Biochemist: The target is a putative transcriptional regulator from Neorhizobium: MATLRINIATASDIIADFEASRNPGKPTYSFATWQDLHAALTPNRVAILAAMKNRGGMTMREVSRLVKRDFRPVHADLAGLLKIGLLDRHEAGVIFPYTDVHIDISDISKAA

The starting nanobody, numbered sequentially along its chain, is: QVQLVESGGGSVQAGGSLRLSCAASGSTFIIFVMGWFRQAPGKEREGVAALISSDGSTYYANSVKGRFTVSLDNAKNTVYLQMNSLKPEDTALYYCAAIVIIPFGGDHPIFVKYWGQGTQVTVSA

Here is the predicted structure of the unmutated complex.
Amino acid sequence: MATLRINIATASDIIADFEASRNPGKPTYSFATWQDLHAALTPNRVAILAAMKNRGGMTMREVSRLVKRDFRPVHADLAGLLKIGLLDRHEAGVIFPYTDVHIDISDISKAA
Amino acid sequence: QVQLVESGGGSVQAGGSLRLSCAASGSTFIIFVMGWFRQAPGKEREGVAALISSDGSTYYANSVKGRFTVSLDNAKNTVYLQMNSLKPEDTALYYCAAIVIIPFGGDHPIFVKYWGQGTQVTVSA
């Protein structure tokens, strides 16, 4: 199973990384700016990803029970994570198919 | 999430041909770049060929120019690598890789890079 890498990168950086084969075998999820990353990955949403990692598909109610939060705000968080593609639909509900997450903000100066 | 599945690997004699396929499937996405990498035993992974979906631009490693052709079927989200005039030094595990776009807020796309599991190509003298 793979570790998901999340970073901040421009389209030019991403093409250059692709050509140079940097981080081979590691799926990478790149936001254009820090503001975009911050808006997408709230503390509650990060907690959901941390709880769901290394698990199979699960229903949204199962996620709610797992993180011990009310269903409606969890459902809203899950819908947001699905919209940006960090979660995927699964026959059993939703899935986060990674064993770990590594957030790399070493390039935060590019966020301007 | 997007999954990449390679196929078409195998064993051939030098001078032979193989065609690799890589199908991308999953949630809603737009292909930005798709390409092929390879790793021979004891060597680092290297880029072989790539295609930028928006303008059709291609890249080839110098060692494969004129012998390999990359192409993309947008309707099937499938990239192909036609490998002709194969040499023993082309022996490697071949990986598909893709960069896709997921819209976020309309103005700031999210770019996601995915890798396939690899398919073995063996070229005997």

All structures and binding effects here are computed, not measured.

What happens if binder proline 109 goes to serine and lysine 113 to arginine, both in CDR3?

Structural biologist: Predicted affinity is much higher, making this the running best. Lys113 hydrogen-bonds to the backbone of target Arg22; Arg113 instead bonds to Ser21 and Thr28, keeping the backbone pairing with Thr28. Position 109 only grazes the target either way, but binder Phe104 gains packing against target Phe31 and Ala39. Arginine's branched polar tip and a loop freed of proline could both contribute.

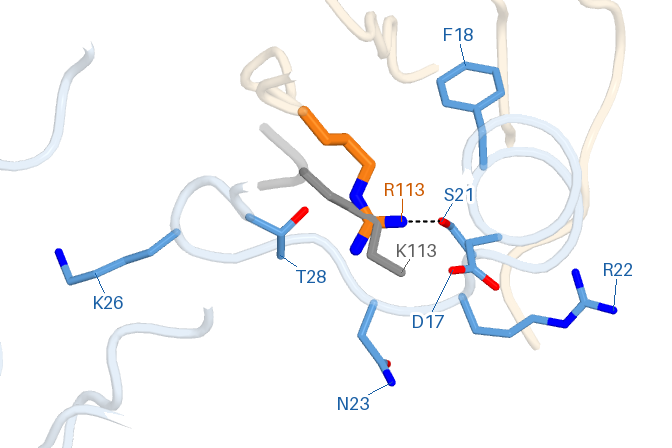
Lysine 113 to arginine near Ser21, Arg22 and Thr28, with the old side chain gray, the new one orange and target residues blue. Here and below, any dashes link polar atoms that lie close in one sampled model; a bond that most other predictions lack is treated as absent in the text.

Biochemist: And valine 33 to glutamate in CDR1, with isoleucine 110 to valine in CDR3?

Structural biologist: Computed binding goes down. Val110 keeps isoleucine's contacts with target Tyr29, Phe31 and Ile84. Glu33, however, largely gives up valine's packing against target Phe18, and a charge probably suits that greasy surface poorly.

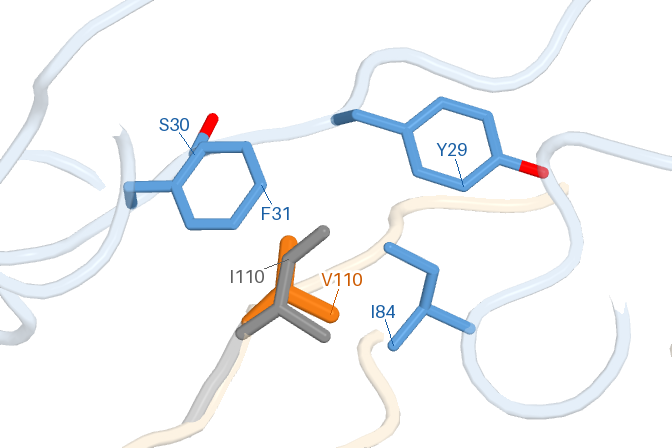
Isoleucine 110 to valine beside target Tyr29, Phe31 and Ile84.

Biochemist: What about methionine 34 to valine in CDR1 and phenylalanine 111 to isoleucine in CDR3?

Structural biologist: The calculation disfavors this candidate. Position 34 stays marginal, and Ile111 retains the packing on target Ile14 and Ser30 and the backbone bond to Ser30. The contacts don't explain the drop.

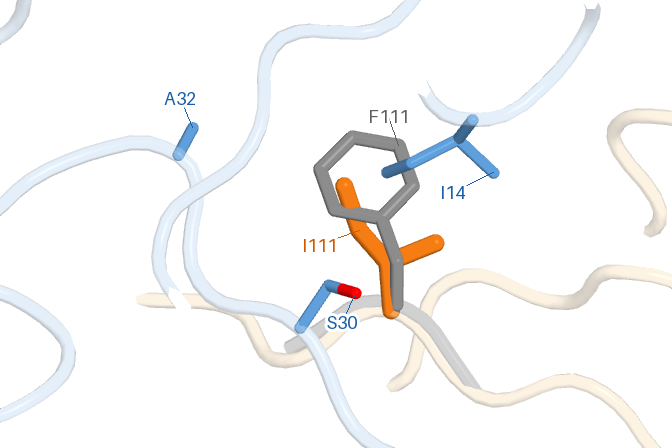
Phenylalanine 111 to isoleucine near target Ile14 and Ser30.

Biochemist: Proline 103 to arginine and tyrosine 114 to histidine, both in CDR3?

Structural biologist: Predicted affinity is lower. Arg103, like proline, merely brushes target Lys83, though it brings like charges together. His114 loses tyrosine's contact with target Pro27, perhaps costing useful ring-against-ring packing.

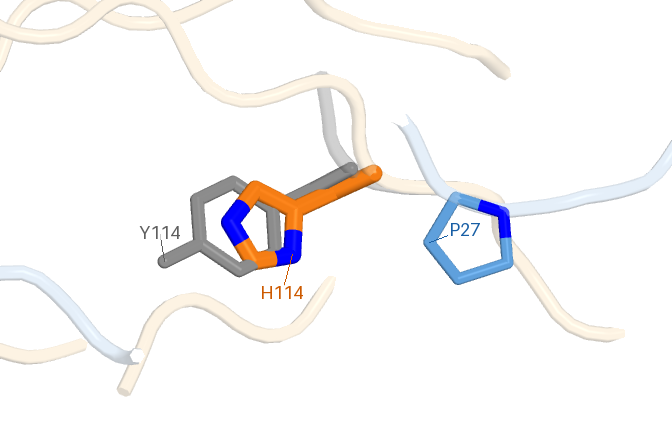
Tyrosine 114 to histidine beside target Pro27.

Biochemist: Suppose isoleucine 110 and valine 112 both go to tyrosine.

Structural biologist: Computed binding falls sharply. The original residues both rest on target Tyr29, with Ile110 also reaching Phe31 and Ile84. The candidate has no reliable placement on the target, so crowding by the larger rings is only a guess.

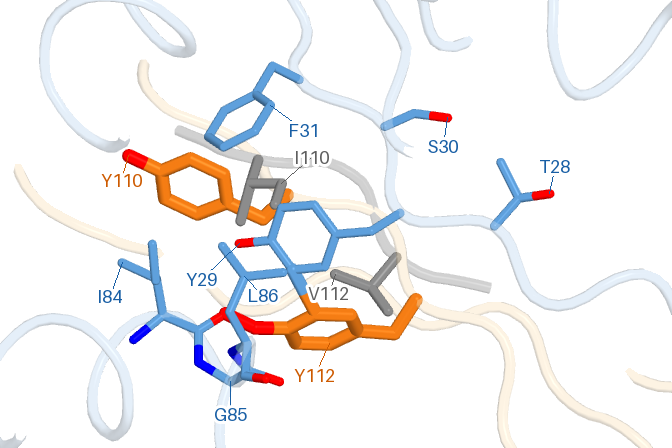
Isoleucine 110 and valine 112 to tyrosine around target Tyr29, Phe31 and Ile84.

Biochemist: How do phenylalanine 104 to tyrosine and tyrosine 114 to isoleucine fare?

Structural biologist: They are disfavored by the calculation. Tyr104 keeps phenylalanine's packing on target Phe31, Ala39, Ala40 and Ile84 and adds a hydrogen bond to the Asp36 backbone. Ile114 loses target Pro27, as histidine did. That loss, or the cost of burying a hydroxyl, may outweigh the new bond.

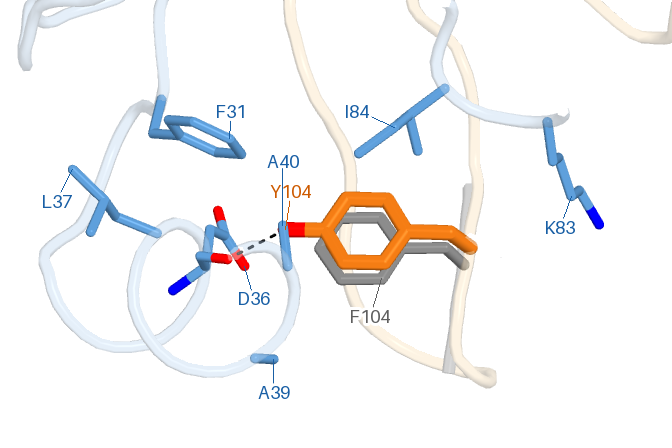
Phenylalanine 104 to tyrosine among target Phe31, Asp36, Ala39, Ala40 and Ile84.

Biochemist: And phenylalanine 104 to threonine with phenylalanine 111 to aspartate?

Structural biologist: Predicted affinity is far lower, and the binder's position becomes too uncertain to assign contacts. The rings covered the target's Phe31 and Ile84 patch and its Ile14, respectively. Small polar or charged groups probably replace that hydrophobic cover badly.

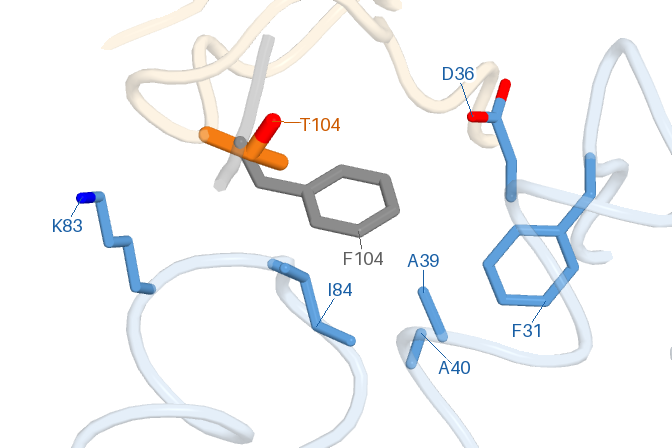
Phenylalanine 104 to threonine near target Phe31, Ala40 and Ile84.

Biochemist: What of phenylalanine 32 to valine in CDR1, plus serine 109 to aspartate?

Structural biologist: Computed binding goes down a long way. Phe32 spans Ala11, Ile14 and Ile15 on a target helix, whereas valine reaches only Ile15. Asp109 remains peripheral but puts negative charge near target Asp36, and binder Ile102 loses target Ile84. Lost packing and repulsion are both plausible causes.

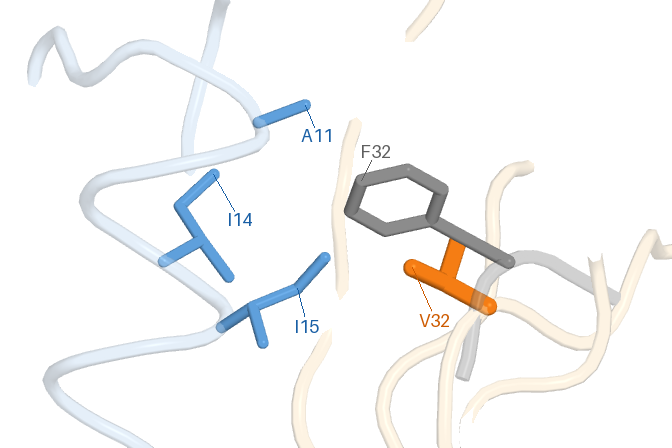
Phenylalanine 32 to valine against target Ala11, Ile14 and Ile15.

Biochemist: Histidine 108 to serine and serine 109 to glycine, in CDR3?

Structural biologist: This pair is disfavored by the calculation. Ser108 preserves histidine's hydrogen bond to target Asp36 but not its packing on Ala39. Gly109 has no lasting contact and may loosen the loop.

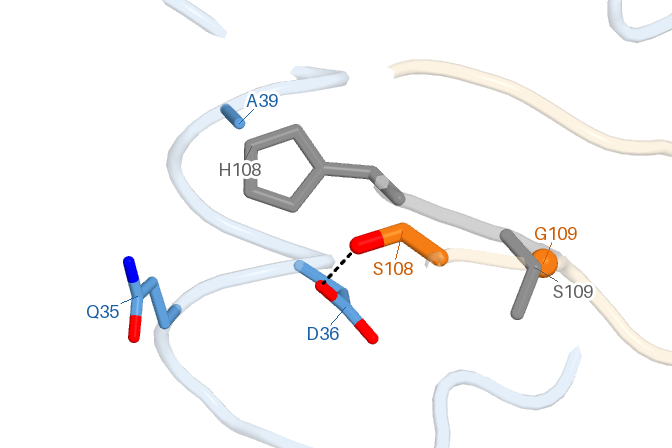
Histidine 108 to serine near target Asp36 and Ala39.

Biochemist: What about alanine 98 to isoleucine and isoleucine 99 to tyrosine, early in CDR3?

Structural biologist: Predicted affinity is much lower. Ile99 packs against target Ile14 and Phe18, while tyrosine keeps only Ile14. Position 98 loses its faint touch on Phe18, and binder Arg113 loses its bond to target Ser21. The added bulk may disturb the fit along the helix.

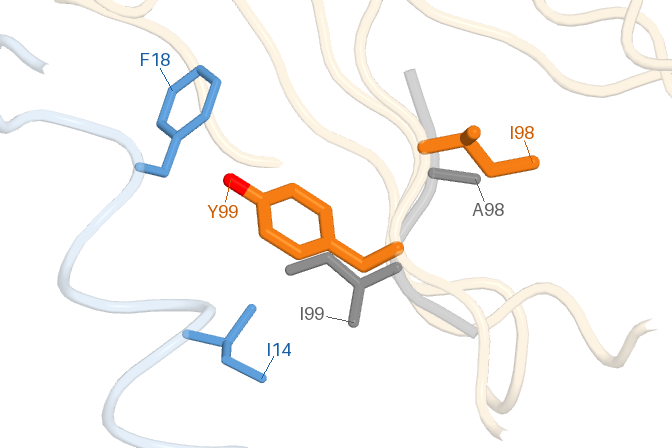
Isoleucine 99 to tyrosine and alanine 98 to isoleucine near target Ile14 and Phe18.

Biochemist: And phenylalanine 104 to alanine with isoleucine 110 to threonine?

Structural biologist: The calculation strongly disfavors them and finds no dependable binding arrangement. Both original side chains lie on target Phe31 and Ile84. Removing a ring and introducing a hydroxyl probably leaves that nonpolar patch poorly covered.

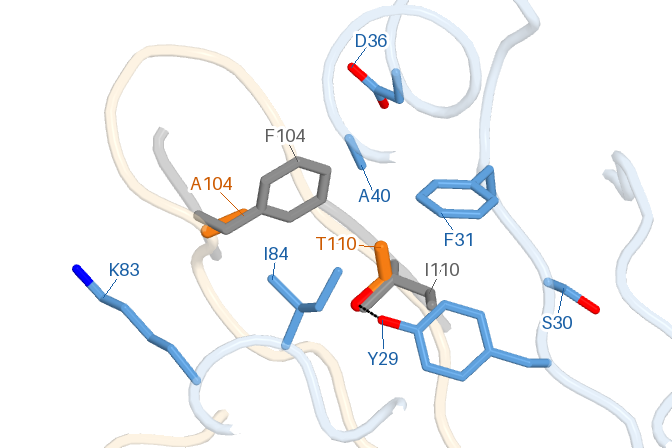
Isoleucine 110 to threonine and phenylalanine 104 to alanine around target Phe31 and Ile84.

Biochemist: Isoleucine 102 to lysine in CDR3, with serine 109 to phenylalanine?

Structural biologist: Computed binding goes down. Lys102 trades packing on target Ile84 for a hydrogen bond to its backbone, possibly a poor exchange when water competes for that bond. Phe109 makes little more contact than serine, and binder Arg113 loses its bond to target Ser21.

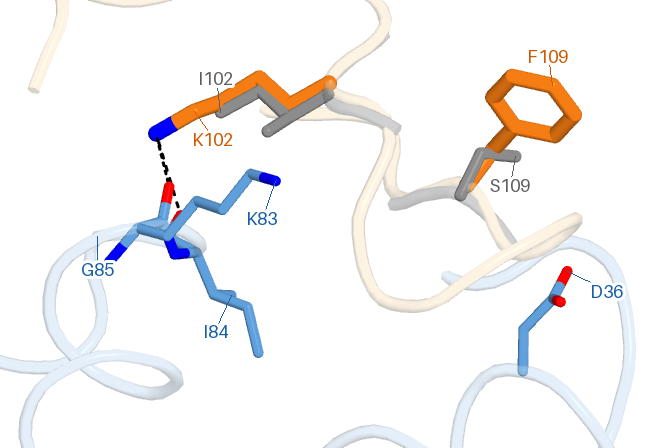
Isoleucine 102 to lysine and serine 109 to phenylalanine near target Ile84 and Asp36.

Biochemist: How about histidine 108 to tryptophan and phenylalanine 111 to tyrosine?

Structural biologist: Predicted affinity drops steeply. Trp108 loses histidine's contacts with target Asp36 and Ala39. Tyr111 keeps target Ile14 and the backbone bond to Ser30, but no longer packs on Ser30. Binder Ser109 gains bonds to target Ala32 and Asp36, while binder Phe104 leaves Phe31 and Tyr114 leaves Pro27, suggesting a shifted loop.

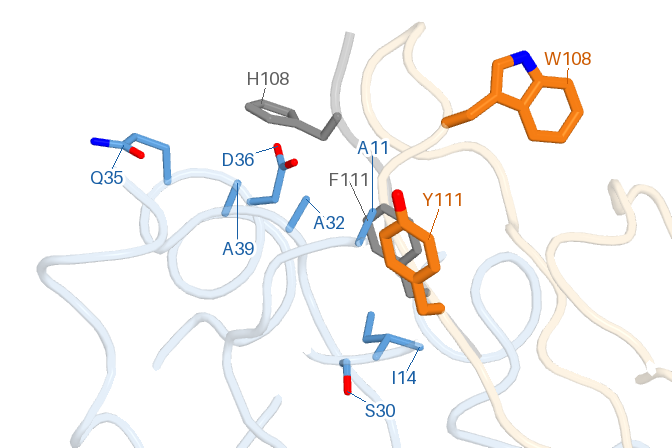
Phenylalanine 111 to tyrosine and histidine 108 to tryptophan near target Ile14, Ser30 and Asp36.

Biochemist: What if isoleucine 99 and isoleucine 110 both go to valine?

Structural biologist: Computed binding goes up, and this candidate becomes the running best. Val99 still packs on target Ile14 and Phe18, and Val110 on Tyr29, Phe31 and Ile84. Unchanged partners don't explain the gain, though shorter branched side chains may fit more comfortably. The result also hints that Glu33 was the liability in the earlier Val110 candidate.

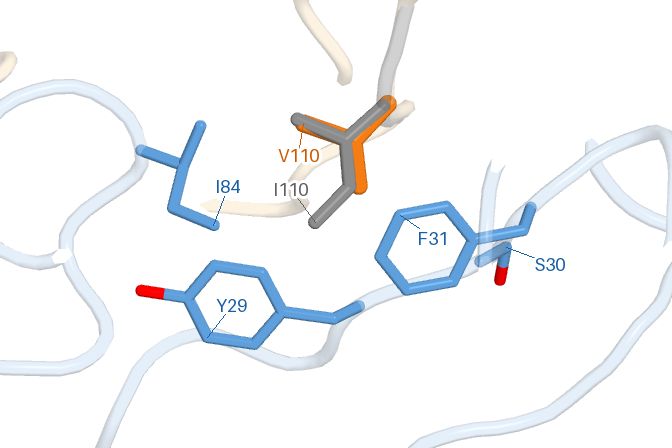
Isoleucine 110 to valine against target Tyr29, Phe31 and Ile84.

Biochemist: And alanine 97 to phenylalanine in CDR3, with histidine 108 to asparagine?

Structural biologist: Predicted affinity is lower. Phe97 contacts target Phe18 as alanine does, but binder Val33 loses Phe18 and Phe32 loses Ile14, perhaps through crowding. Asn108, like serine, keeps the bond to target Asp36 without packing on Ala39.

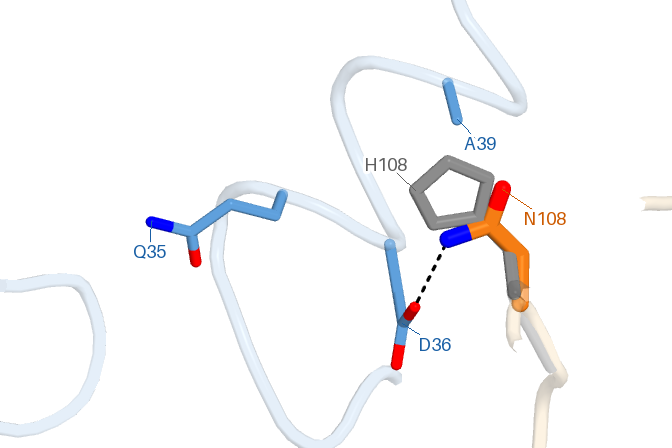
Histidine 108 to asparagine near target Asp36 and Ala39.

Biochemist: Alanine 98 to phenylalanine and valine 99 to tyrosine?

Structural biologist: They are heavily disfavored by the calculation. Tyr99 again holds target Ile14 but loses Phe18, and Phe98 gives up alanine's light contact there. This stretch seems to prefer compact residues, though either edit could be responsible.

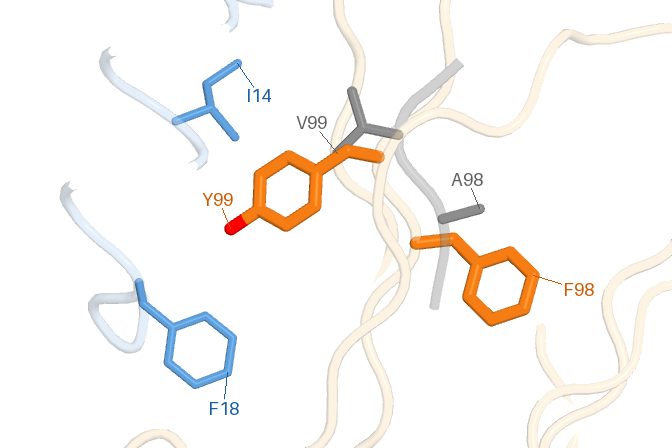
Valine 99 to tyrosine and alanine 98 to phenylalanine near target Ile14 and Phe18.

Biochemist: What about valine 99 to histidine and phenylalanine 111 to methionine?

Structural biologist: Computed binding goes down markedly. His99 keeps valine's partners, target Ile14 and Phe18, but presents a polar ring to them. Met111 retains target Ile14 and the backbone bond to Ser30 while losing the packing on Ser30. Both may match the surface less well.

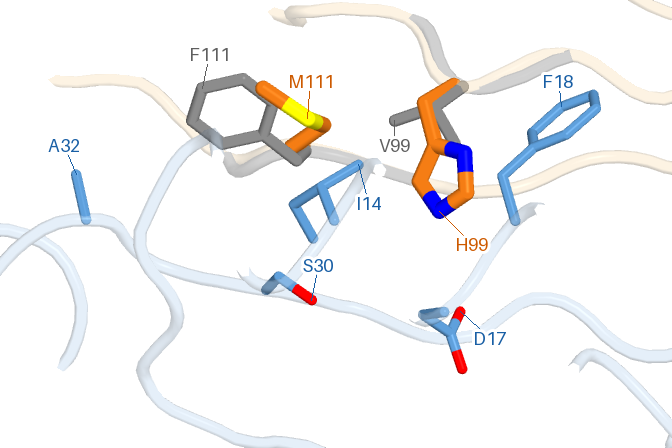
Phenylalanine 111 to methionine and valine 99 to histidine near target Ile14, Phe18 and Ser30.

Biochemist: Which design comes out best overall?

Structural biologist: The one carrying Val99, Ser109, Val110 and Arg113, with a confidently modelled interface and much higher predicted affinity than the start: QVQLVESGGGSVQAGGSLRLSCAASGSTFIIFVMGWFRQAPGKEREGVAALISSDGSTYYANSVKGRFTVSLDNAKNTVYLQMNSLKPEDTALYYCAAVVIIPFGGDHSVFVRYWGQGTQVTVSA

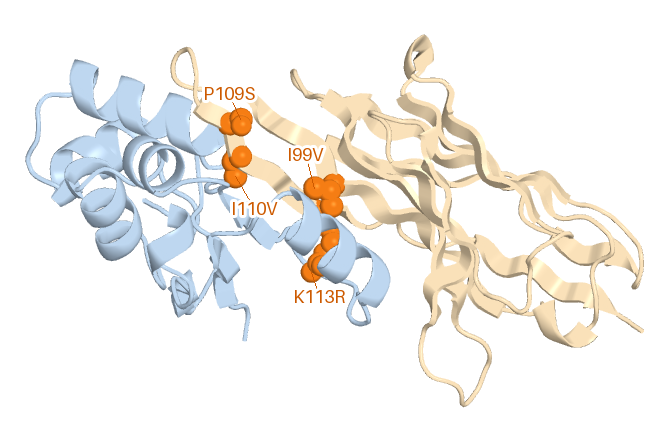
The final complex, with the target pale blue, the binder pale orange and side chains that differ from the start as orange spheres.

Biochemist: So what does this target want from a binder?

Structural biologist: The predictions favor well-fitted hydrophobic cover of two patches. The target helix bearing Ile14, Ile15 and Phe18 takes binder Phe32 and Phe111 alongside compact Val33, Ala97 and Val99. The surface around target Tyr29, Phe31 and Ile84 takes binder Ile102, Phe104, Val110 and Val112.

Between them, the backbones of binder Phe111 and Arg113 pair with the target strand at Ser30 and Thr28. At the edges, the predictions favor binder Arg113 bonding to Ser21 and Thr28, His108 meeting Asp36 and Ala39, and Tyr114 resting on Pro27.

They disfavor candidates that add bulk at binder positions 97 to 99 or at 110 and 112, put polar groups on the hydrophobic patches, or shrink the rings at 32, 104 and 111. Since every candidate pairs its edits, these preferences for individual positions remain inferences.